A minibinder against RimP, substitution by substitution

Our starting design was a 69-residue minibinder that laid its fourth strand along a strand of its target and rested its first helix against the neighbouring target helix. That target was ribosome maturation factor RimP from Acidobacteriota.

Target sequence: MAGSSHRARRDVGTPIDTDLLGRLERLALSHACELVEAAFRGDRLRLVIDHDDGVTHDLCANVSREASVLLDAEDFGPASGYILEVSSPGLDRELHGVRDYERFSGSRVRVTYADAGSTDRRTVRGQLLGLSPDDPGLALVLEDDSGDTLRISIDNILKARLLVEL

Starting binder: MRPIDPVNLNSAEELEELAEWLRELFGAKRARVMEDDDGNVVIELEKPSGKKIYMTFFSPNEIRITMEL

Computed backbone of the complex, before any changes:
């Protein structure tokens, strides 16, 4: 795309005004939270908050409501609308591609995938055993909660996540 | 004891209580407990405007709220 900004390293989507960013940081601090990420990309403003004792649903909800009020008062975002997303840091536990599937072998996971040639989605839980050759490419191998081994072509994987256990 | 995972949230009653609390907090006209396309537990709120708010539980400690603004 021909130059849309004078400061290329700051052109990851729409810049967040410094004053607004400061207000969002102070809002998070008023709930004893740290704002660890704030980014606007496409039609989505993503805020990641952290708390020393973990982010509960109460904290996430209250920060989200107050952030929405603040953003409305600041007239932030496209006139067509946008999505505000507020989350805990643990969302980095999504597995992204072959590297993560290898890295987290041995962990419990939840995998959502499409049947080949279908719009139907399936979700399974189990222990990630690793990757194996497939034709073409690779398959994710897991042992489901019934003890059955499943092979899922990585091309059919829509989402994979670590499951939290003690 | 292991922490609660979404499948083991103890009862529909606890989820419905949370959904009602969220409905009041956000001024929504309705709330319901459902699952998203990935099988995560979701509380969906609908504001009088028709705009939606979703709280998604990926695990007890991994929560995301999305709001149409």
């Amino acid at each position: 795309m021909a130059g849309s900004s004078h400061r290329a390293r700051r052109d990851v989507g729409t810049p967040i005004d410094t004053d607004l960013l400061g207000r969002l940081e102070r809002l998070a601090l008023s709930h004893a939270c740290e704002l660890v990420e704030a980014a606007f990309r496409g039609d989505r403003l993503r805020l990641v908050i952290d708390h020393d004792d973990g982010v509960t649903h109460d904290l996430c909800a209250n920060v989200s409501r107050e952030a929405s009020v603040l953003l409305d008062a600041e007239d932030f975002g496209p006139a067509s609308g946008y999505i505000l997303e507020v989350s805990s840091p643990g969302l980095d536990r999504e597995l992204h591609g072959v590297r993560d599937y290898e890295r987290f072998s041995g962990s419990r996971v939840r995998v959502t995938y499409a049947d080949a040639g279908s719009t139907d989605r399936r979700t399974v839980r189990g222990q990630l055993l690793g990757l194996s050759p497939d034709d073409p490419g690779l398959a994710l191998v897991l042992e489901d909660d019934s003890g059955d081994t499943l092979r899922i072509s990585i091309d059919n994987i829509l989402k994979a996540r670590l499951l939290v256990e003690l | 004891m292991r922490p609660i995972d979404p499948v083991n949230l103890n009862s529909a009653e606890e989820l419905e209580e949370l959904a009602e609390w969220l409905r009041e907090l956000f001024g929504a006209k309705r709330a319901r407990v459902m699952e998203d396309d990935d099988g995560n537990v979701v509380i969906e709120l609908e504001k009088p405007s028709g705009k939606k708010i979703y709280m998604t539980f990926f695990s007890p400690n991994e929560i995301r709220i999305t709001m149409e603004l």

Binder residues Ile63, Ile65, Met67 and Leu69 made backbone hydrogen bonds to target Ser88, Val86, Leu84 and Tyr82, while their side chains lay against the target helix. All structures and outcomes here were computed, so take them as plausible estimates rather than measurements. Substitutions were always in the binder, and each step was compared with the reference, the best design so far.

We began with N40D/I65K, a far poorer predicted binder that could not be placed reliably on the target. Binder Asn40 had made no lasting contact, but Ile65 had nestled against target Cys60, Ala61 and Ser64. Burying a charge there was probably costly.

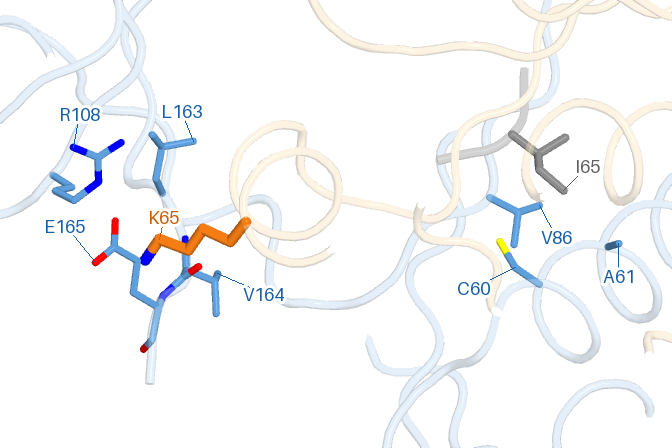
I65K overlaid on the earlier pose near target Cys60, Ala61 and Val86, with the old side chain gray, the new one orange and target residues blue. Only one of the repeated predictions is pictured each time, with dashes for its possible hydrogen bonds; some don't hold up in repeat predictions, and the text doesn't count them.

F26G/D38L gave a poorer predicted binder. Glycine removed the ring that had covered target Ala61, Ser64 and Arg65, and may also have loosened the binder's helix. The new leucine only grazed target Leu163.

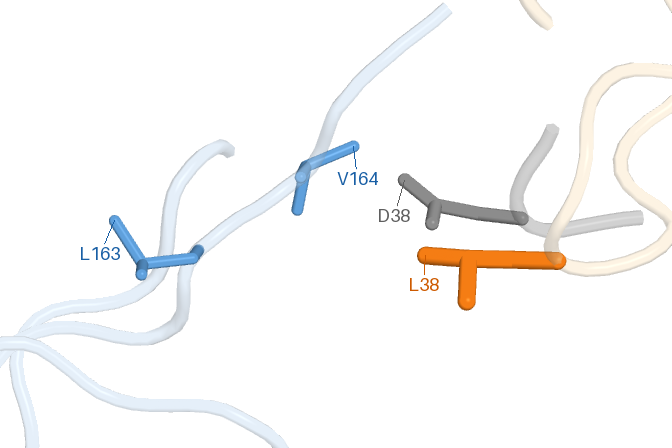
D38L near target Leu163 and Val164, with the old binder overlaid on the new pose.

With L25A/E62K, predicted binding was about the same. Alanine gave up most of the contact with target Ala61 and Arg65, while lysine settled against target Gly90 and Leu91. Either both mattered little or they offset each other.

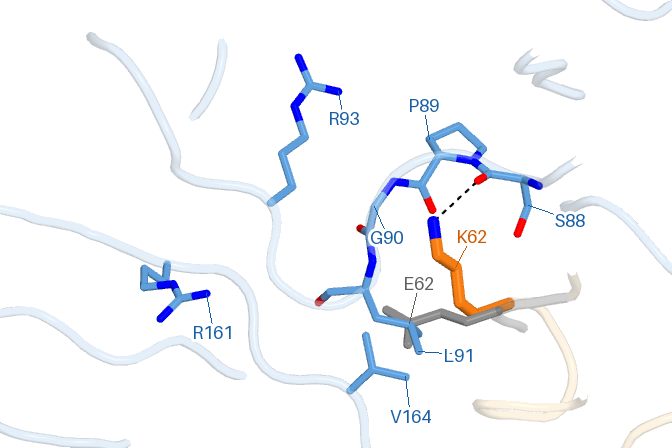
E62K beside target Ser88, Gly90 and Leu91.

L25M/N40R/F58L/I65V also produced a comparable predicted binder. Methionine added target Asn62, arginine found no partner, and leucine lost target Leu91. Valine no longer reached target Ala61 but kept Cys60, Ser64 and the strand pairing, suggesting that a smaller hydrophobic residue could serve there.

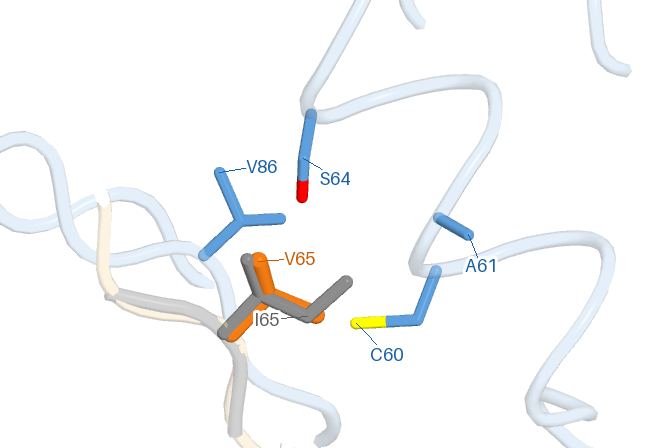
I65V among target Cys60, Ala61, Ser64 and Val86.

The next step, L25R/F26W/N61A/L69F, made a much poorer predicted binder. Arginine hydrogen-bonded to target Asn62 but brought its positive charge close to Arg65, and alanine lost a backbone bond to target Ser88. Both aromatic residues retained their predecessors' partners, yet the binder shifted, drawing its Ile63 off target Thr56 and Cys60. Repulsion and added bulk may both have contributed.

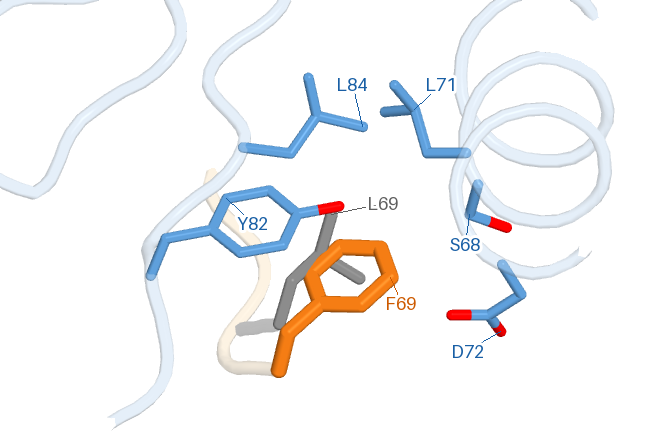
L69F beside target Ser68, Asp72, Tyr82 and Leu84.

I63D/L69V was a far poorer predicted binder too, with no dependable placement. Binder Ile63 had lain against target Thr56, His57 and Cys60, where a carboxylate would probably be hard to bury. Valine also shortened the side chain that had reached target Ser68, Tyr82 and Leu84.

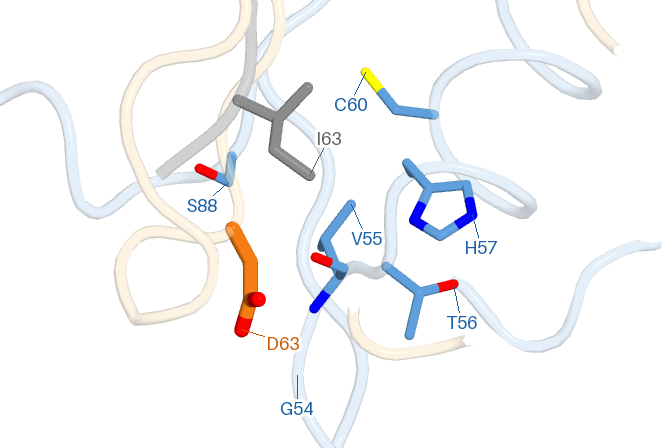
I63D overlaid on the earlier pose near target Thr56, His57, Cys60 and Ser88.

E68R/L69W yielded a much poorer predicted binder. The new arginine leaned on target Ile83, and binder Arg64 gained a salt bridge to target Glu85. Tryptophan, however, lost target Ser68, Leu84 and the backbone bond to Tyr82, though it still touched that tyrosine. Its large ring may have pried the strand's end loose.

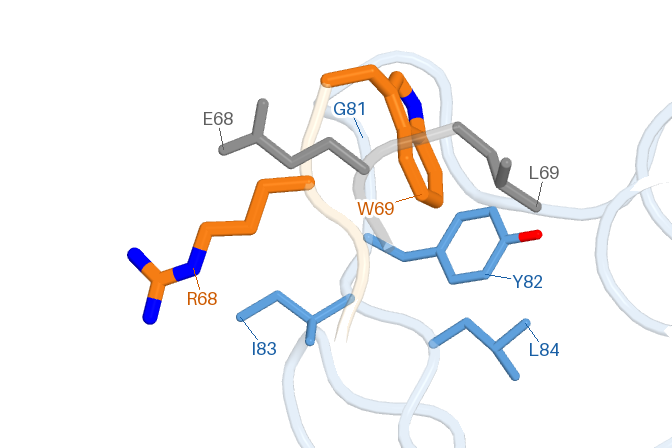
L69W and E68R near target Tyr82, Ile83 and Leu84, with the old binder overlaid on the new pose.

V7T/L22F left predicted binding essentially unchanged. Threonine made no stable contact, and phenylalanine turned a glancing touch on target Ala61 into fuller packing, without evident benefit.

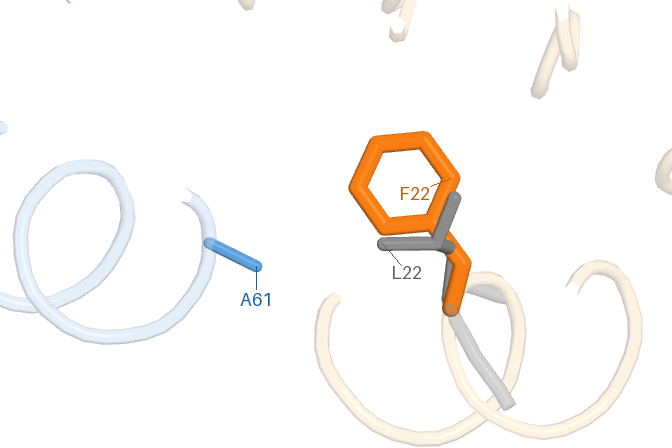
L22F beside target Ala61.

P3E/L18F/L25V/F57L was neither a better nor a poorer predicted binder. Glutamate paired with target Arg125 but also approached the like-charged Asp145. Valine kept target Arg65 and lost Ala61. Binder positions 18 and 57 both still met target His57, which seemed to accept either leucine or phenylalanine.

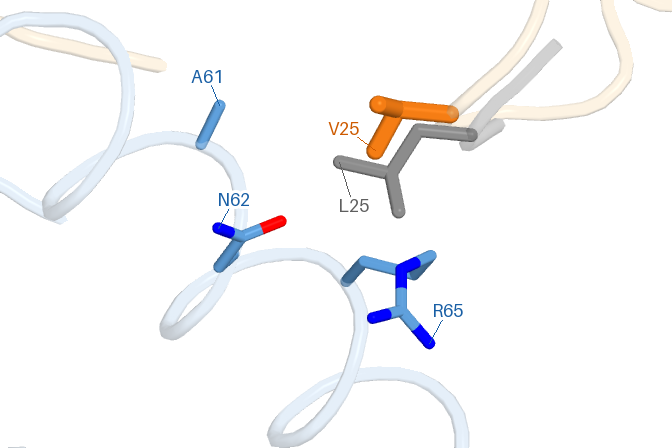
L25V facing target Ala61, Asn62 and Arg65.

After L18K/E62A, predicted binding again held level. Lysine traded packing against target His57 for a salt bridge to Asp58, and alanine stayed marginal, like the glutamate before it. Elsewhere, new backbone bonds to target His57 may have balanced some lost packing.

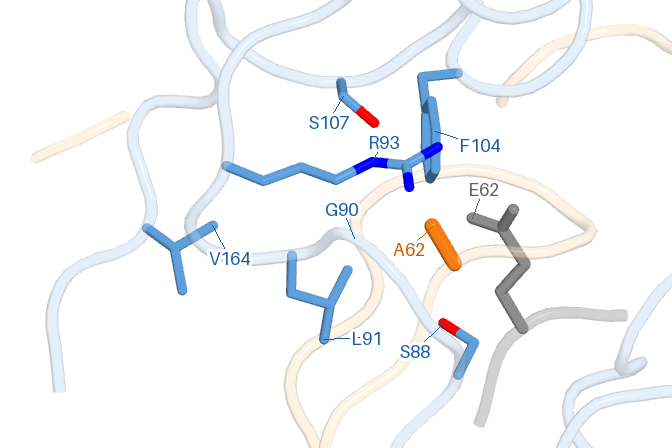
E62A near target Ser88, Gly90 and Leu91.

L25F/L69K gave a better predicted binder and replaced the starting design as the reference. Phenylalanine spread across target Ala61, Asn62 and Arg65, with a backbone hydrogen bond to that arginine. Lysine preserved the strand pairing and the packing against target Tyr82 and Leu84, adding hydrogen bonds to Ser68 and a salt bridge to Asp72. Its hydrocarbon stem and charged tip plausibly suited this partly polar site, although either substitution could have supplied the gain.

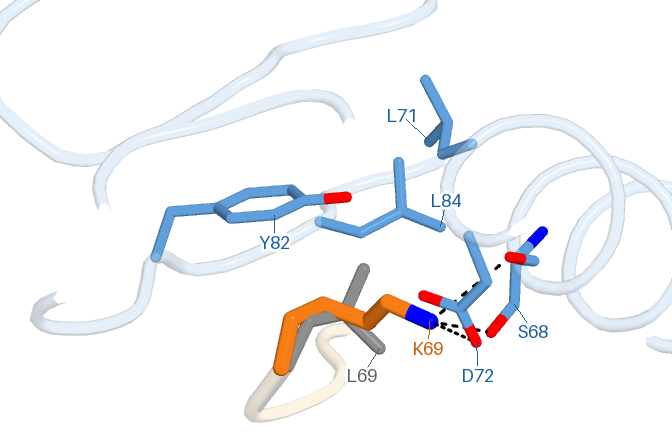
L69K among target Ser68, Asp72, Tyr82 and Leu84.

Against this new reference, L18H/F25Q/E62S/K69V was a far poorer predicted binder. Histidine and glutamine only brushed the target helix where their hydrophobic predecessors had packed, and serine lost target Val164. Valine held target Tyr82 but let go of Ser68, Asp72 and Leu84, so several patches eroded together.

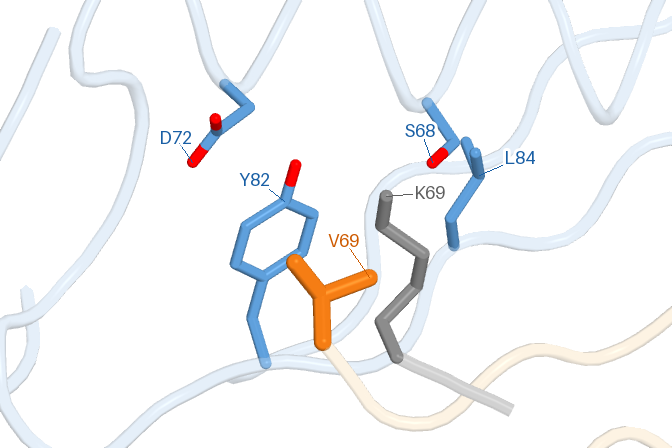
K69V near target Ser68, Asp72, Tyr82 and Leu84.

G39L/E68D made little difference to predicted binding. Leucine had no regular partner, and the shorter aspartate largely withdrew from target Ile83, suggesting that this contact was dispensable. Binder Arg2 meanwhile gained a salt bridge to target Asp58.

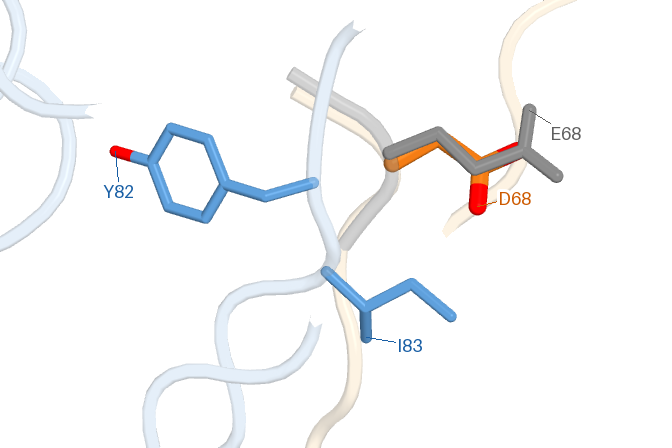
E68D beside target Tyr82 and Ile83.

R64H/K69I resulted in a poorer predicted binder. Histidine hydrogen-bonded to target Glu85, and isoleucine kept target Tyr82 and Leu84, but the links to Ser68 and Asp72 disappeared and the binder moved. Isoleucine, like valine, branches close to the backbone, which may have fitted this site badly.

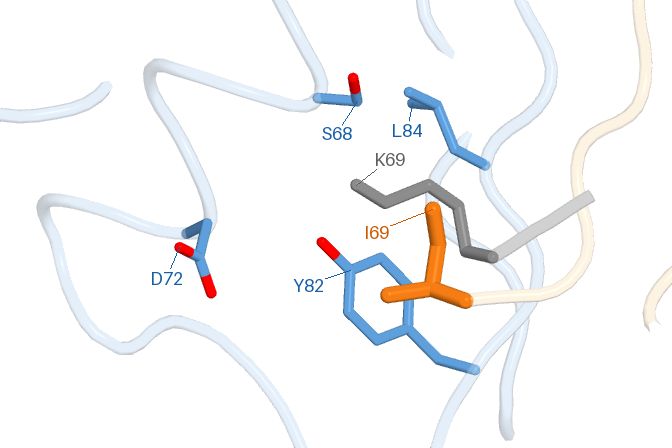
K69I near target Ser68, Asp72, Tyr82 and Leu84.

With F25S/D38Q/N61R/I65K we got a far poorer predicted binder whose position on the target was uncertain. Serine removed the ring that had covered the target helix, and lysine again replaced the isoleucine facing target Cys60. Both designs carrying I65K thus lacked a reliable placement, which cast suspicion on it without isolating it.

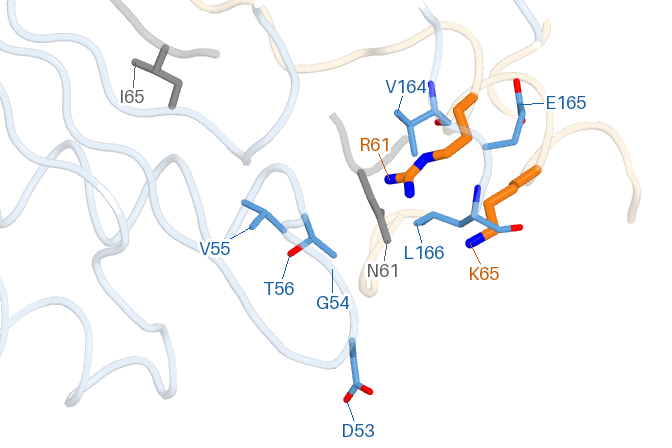
I65K and N61R overlaid on the earlier pose, with target Gly54, Val55, Thr56 and Val164.

F58Y/P60K/E68D/K69L came out as a similar predicted binder to the reference. Tyrosine kept target Leu91, while the new lysine and aspartate made little or no contact. The restored leucine packed against target Ser68, Tyr82 and Leu84 without the Asp72 salt bridge. That bridge therefore seemed optional, though new bonds from the binder's N-terminal loop to target Thr56 and His57 may have compensated.

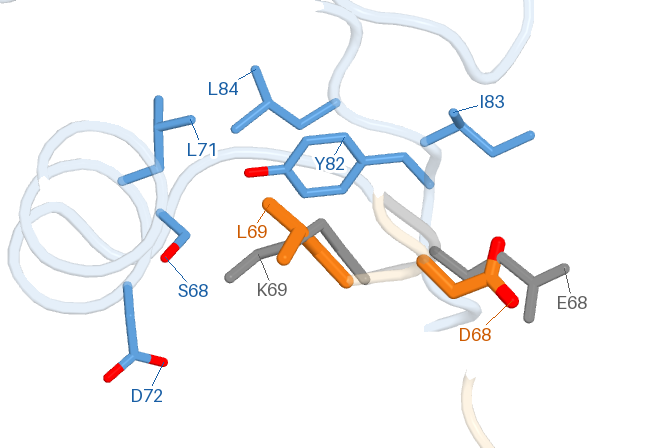
K69L and E68D beside target Ser68, Asp72, Tyr82, Ile83 and Leu84.

I4P/N10D/N61Y/E62D made a better predicted binder and became the reference. Tyrosine lay against target Gly54 and Thr56, and its backbone bonded to Val55, replacing a bond to Ser88. Proline's backbone bonded to target His57, and its rigidity may have steadied the N-terminal loop, where binder Asp5 gained hydrogen bonds to target Thr56 and His57, and binder Arg2 paired with target Asp58. The new aspartates made little or no contact, so tyrosine and proline were the likelier contributors, though neither was tested alone.

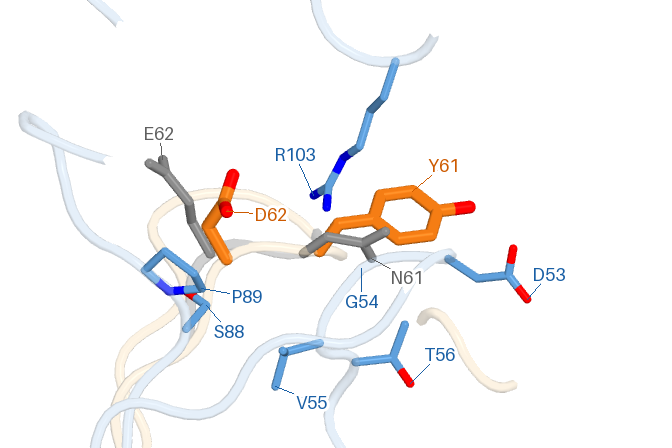
N61Y and E62D near target Gly54, Val55, Thr56, Ser88 and Pro89.

P60E/R64K/I65V/T66I was an equivalent predicted binder, so the reference stood. Glutamate remained peripheral, lysine kept target Glu85 and Ser87, and isoleucine kept Glu85 while losing Ile83. Valine again gave up target Ala61, which binder Met55 now reached.

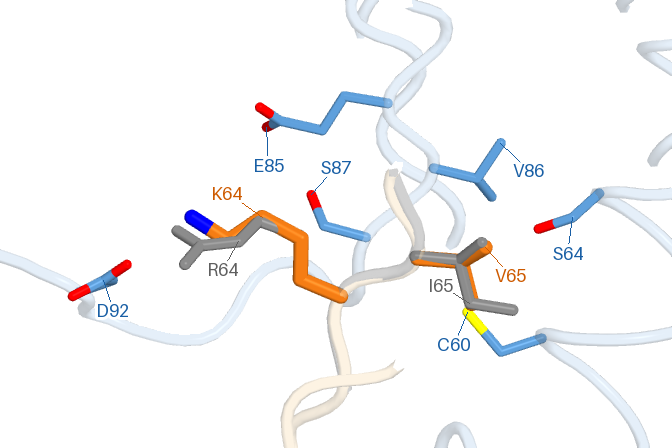
I65V and R64K near target Cys60, Ser64, Glu85 and Ser87, with the old binder overlaid on the new pose.

The best design overall therefore combined L25F/L69K with I4P/N10D/N61Y/E62D. It was a better predicted binder than the start, with a confidently modelled interface.

Final binder: MRPPDPVNLDSAEELEELAEWLREFFGAKRARVMEDDDGNVVIELEKPSGKKIYMTFFSPYDIRITMEK

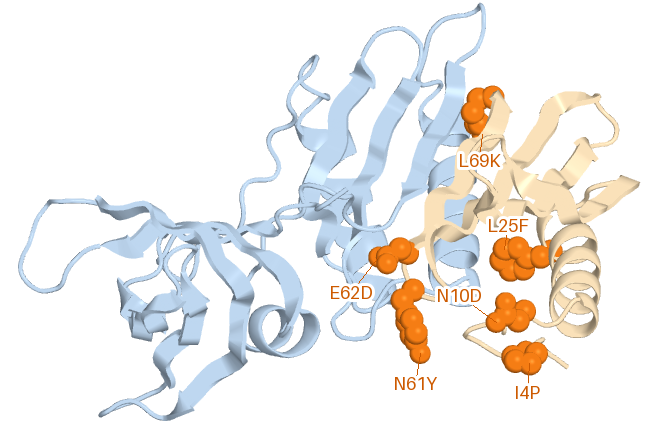
The final complex, with the target pale blue, the binder pale orange and side chains that differ from the start as orange spheres.

So what did this target want? The predictions favored a binder strand paired along target residues 82 to 88, with hydrophobic side chains facing the target helix: isoleucine at binder position 63, isoleucine or valine at 65, and the methionine at 67, which was never varied. At binder position 69 they favored lysine or leucine, reaching target Ser68 as well as Tyr82 and Leu84.

Around that strand, the favored design covered target Ala61 and Arg65 with binder Phe25 and Phe26, although position 25 tolerated smaller nonpolar residues. It surrounded target His57 with hydrophobic binder residues 18, 55 and 57, and engaged target residues 54 to 58 through binder Tyr61 and a hydrogen-bonding N-terminal loop. Remembering that substitutions always came in groups, the predictions argued against charge at binder positions 63 and 65, glycine at 26, polar residues at 25, and aromatic or beta-branched residues at 69.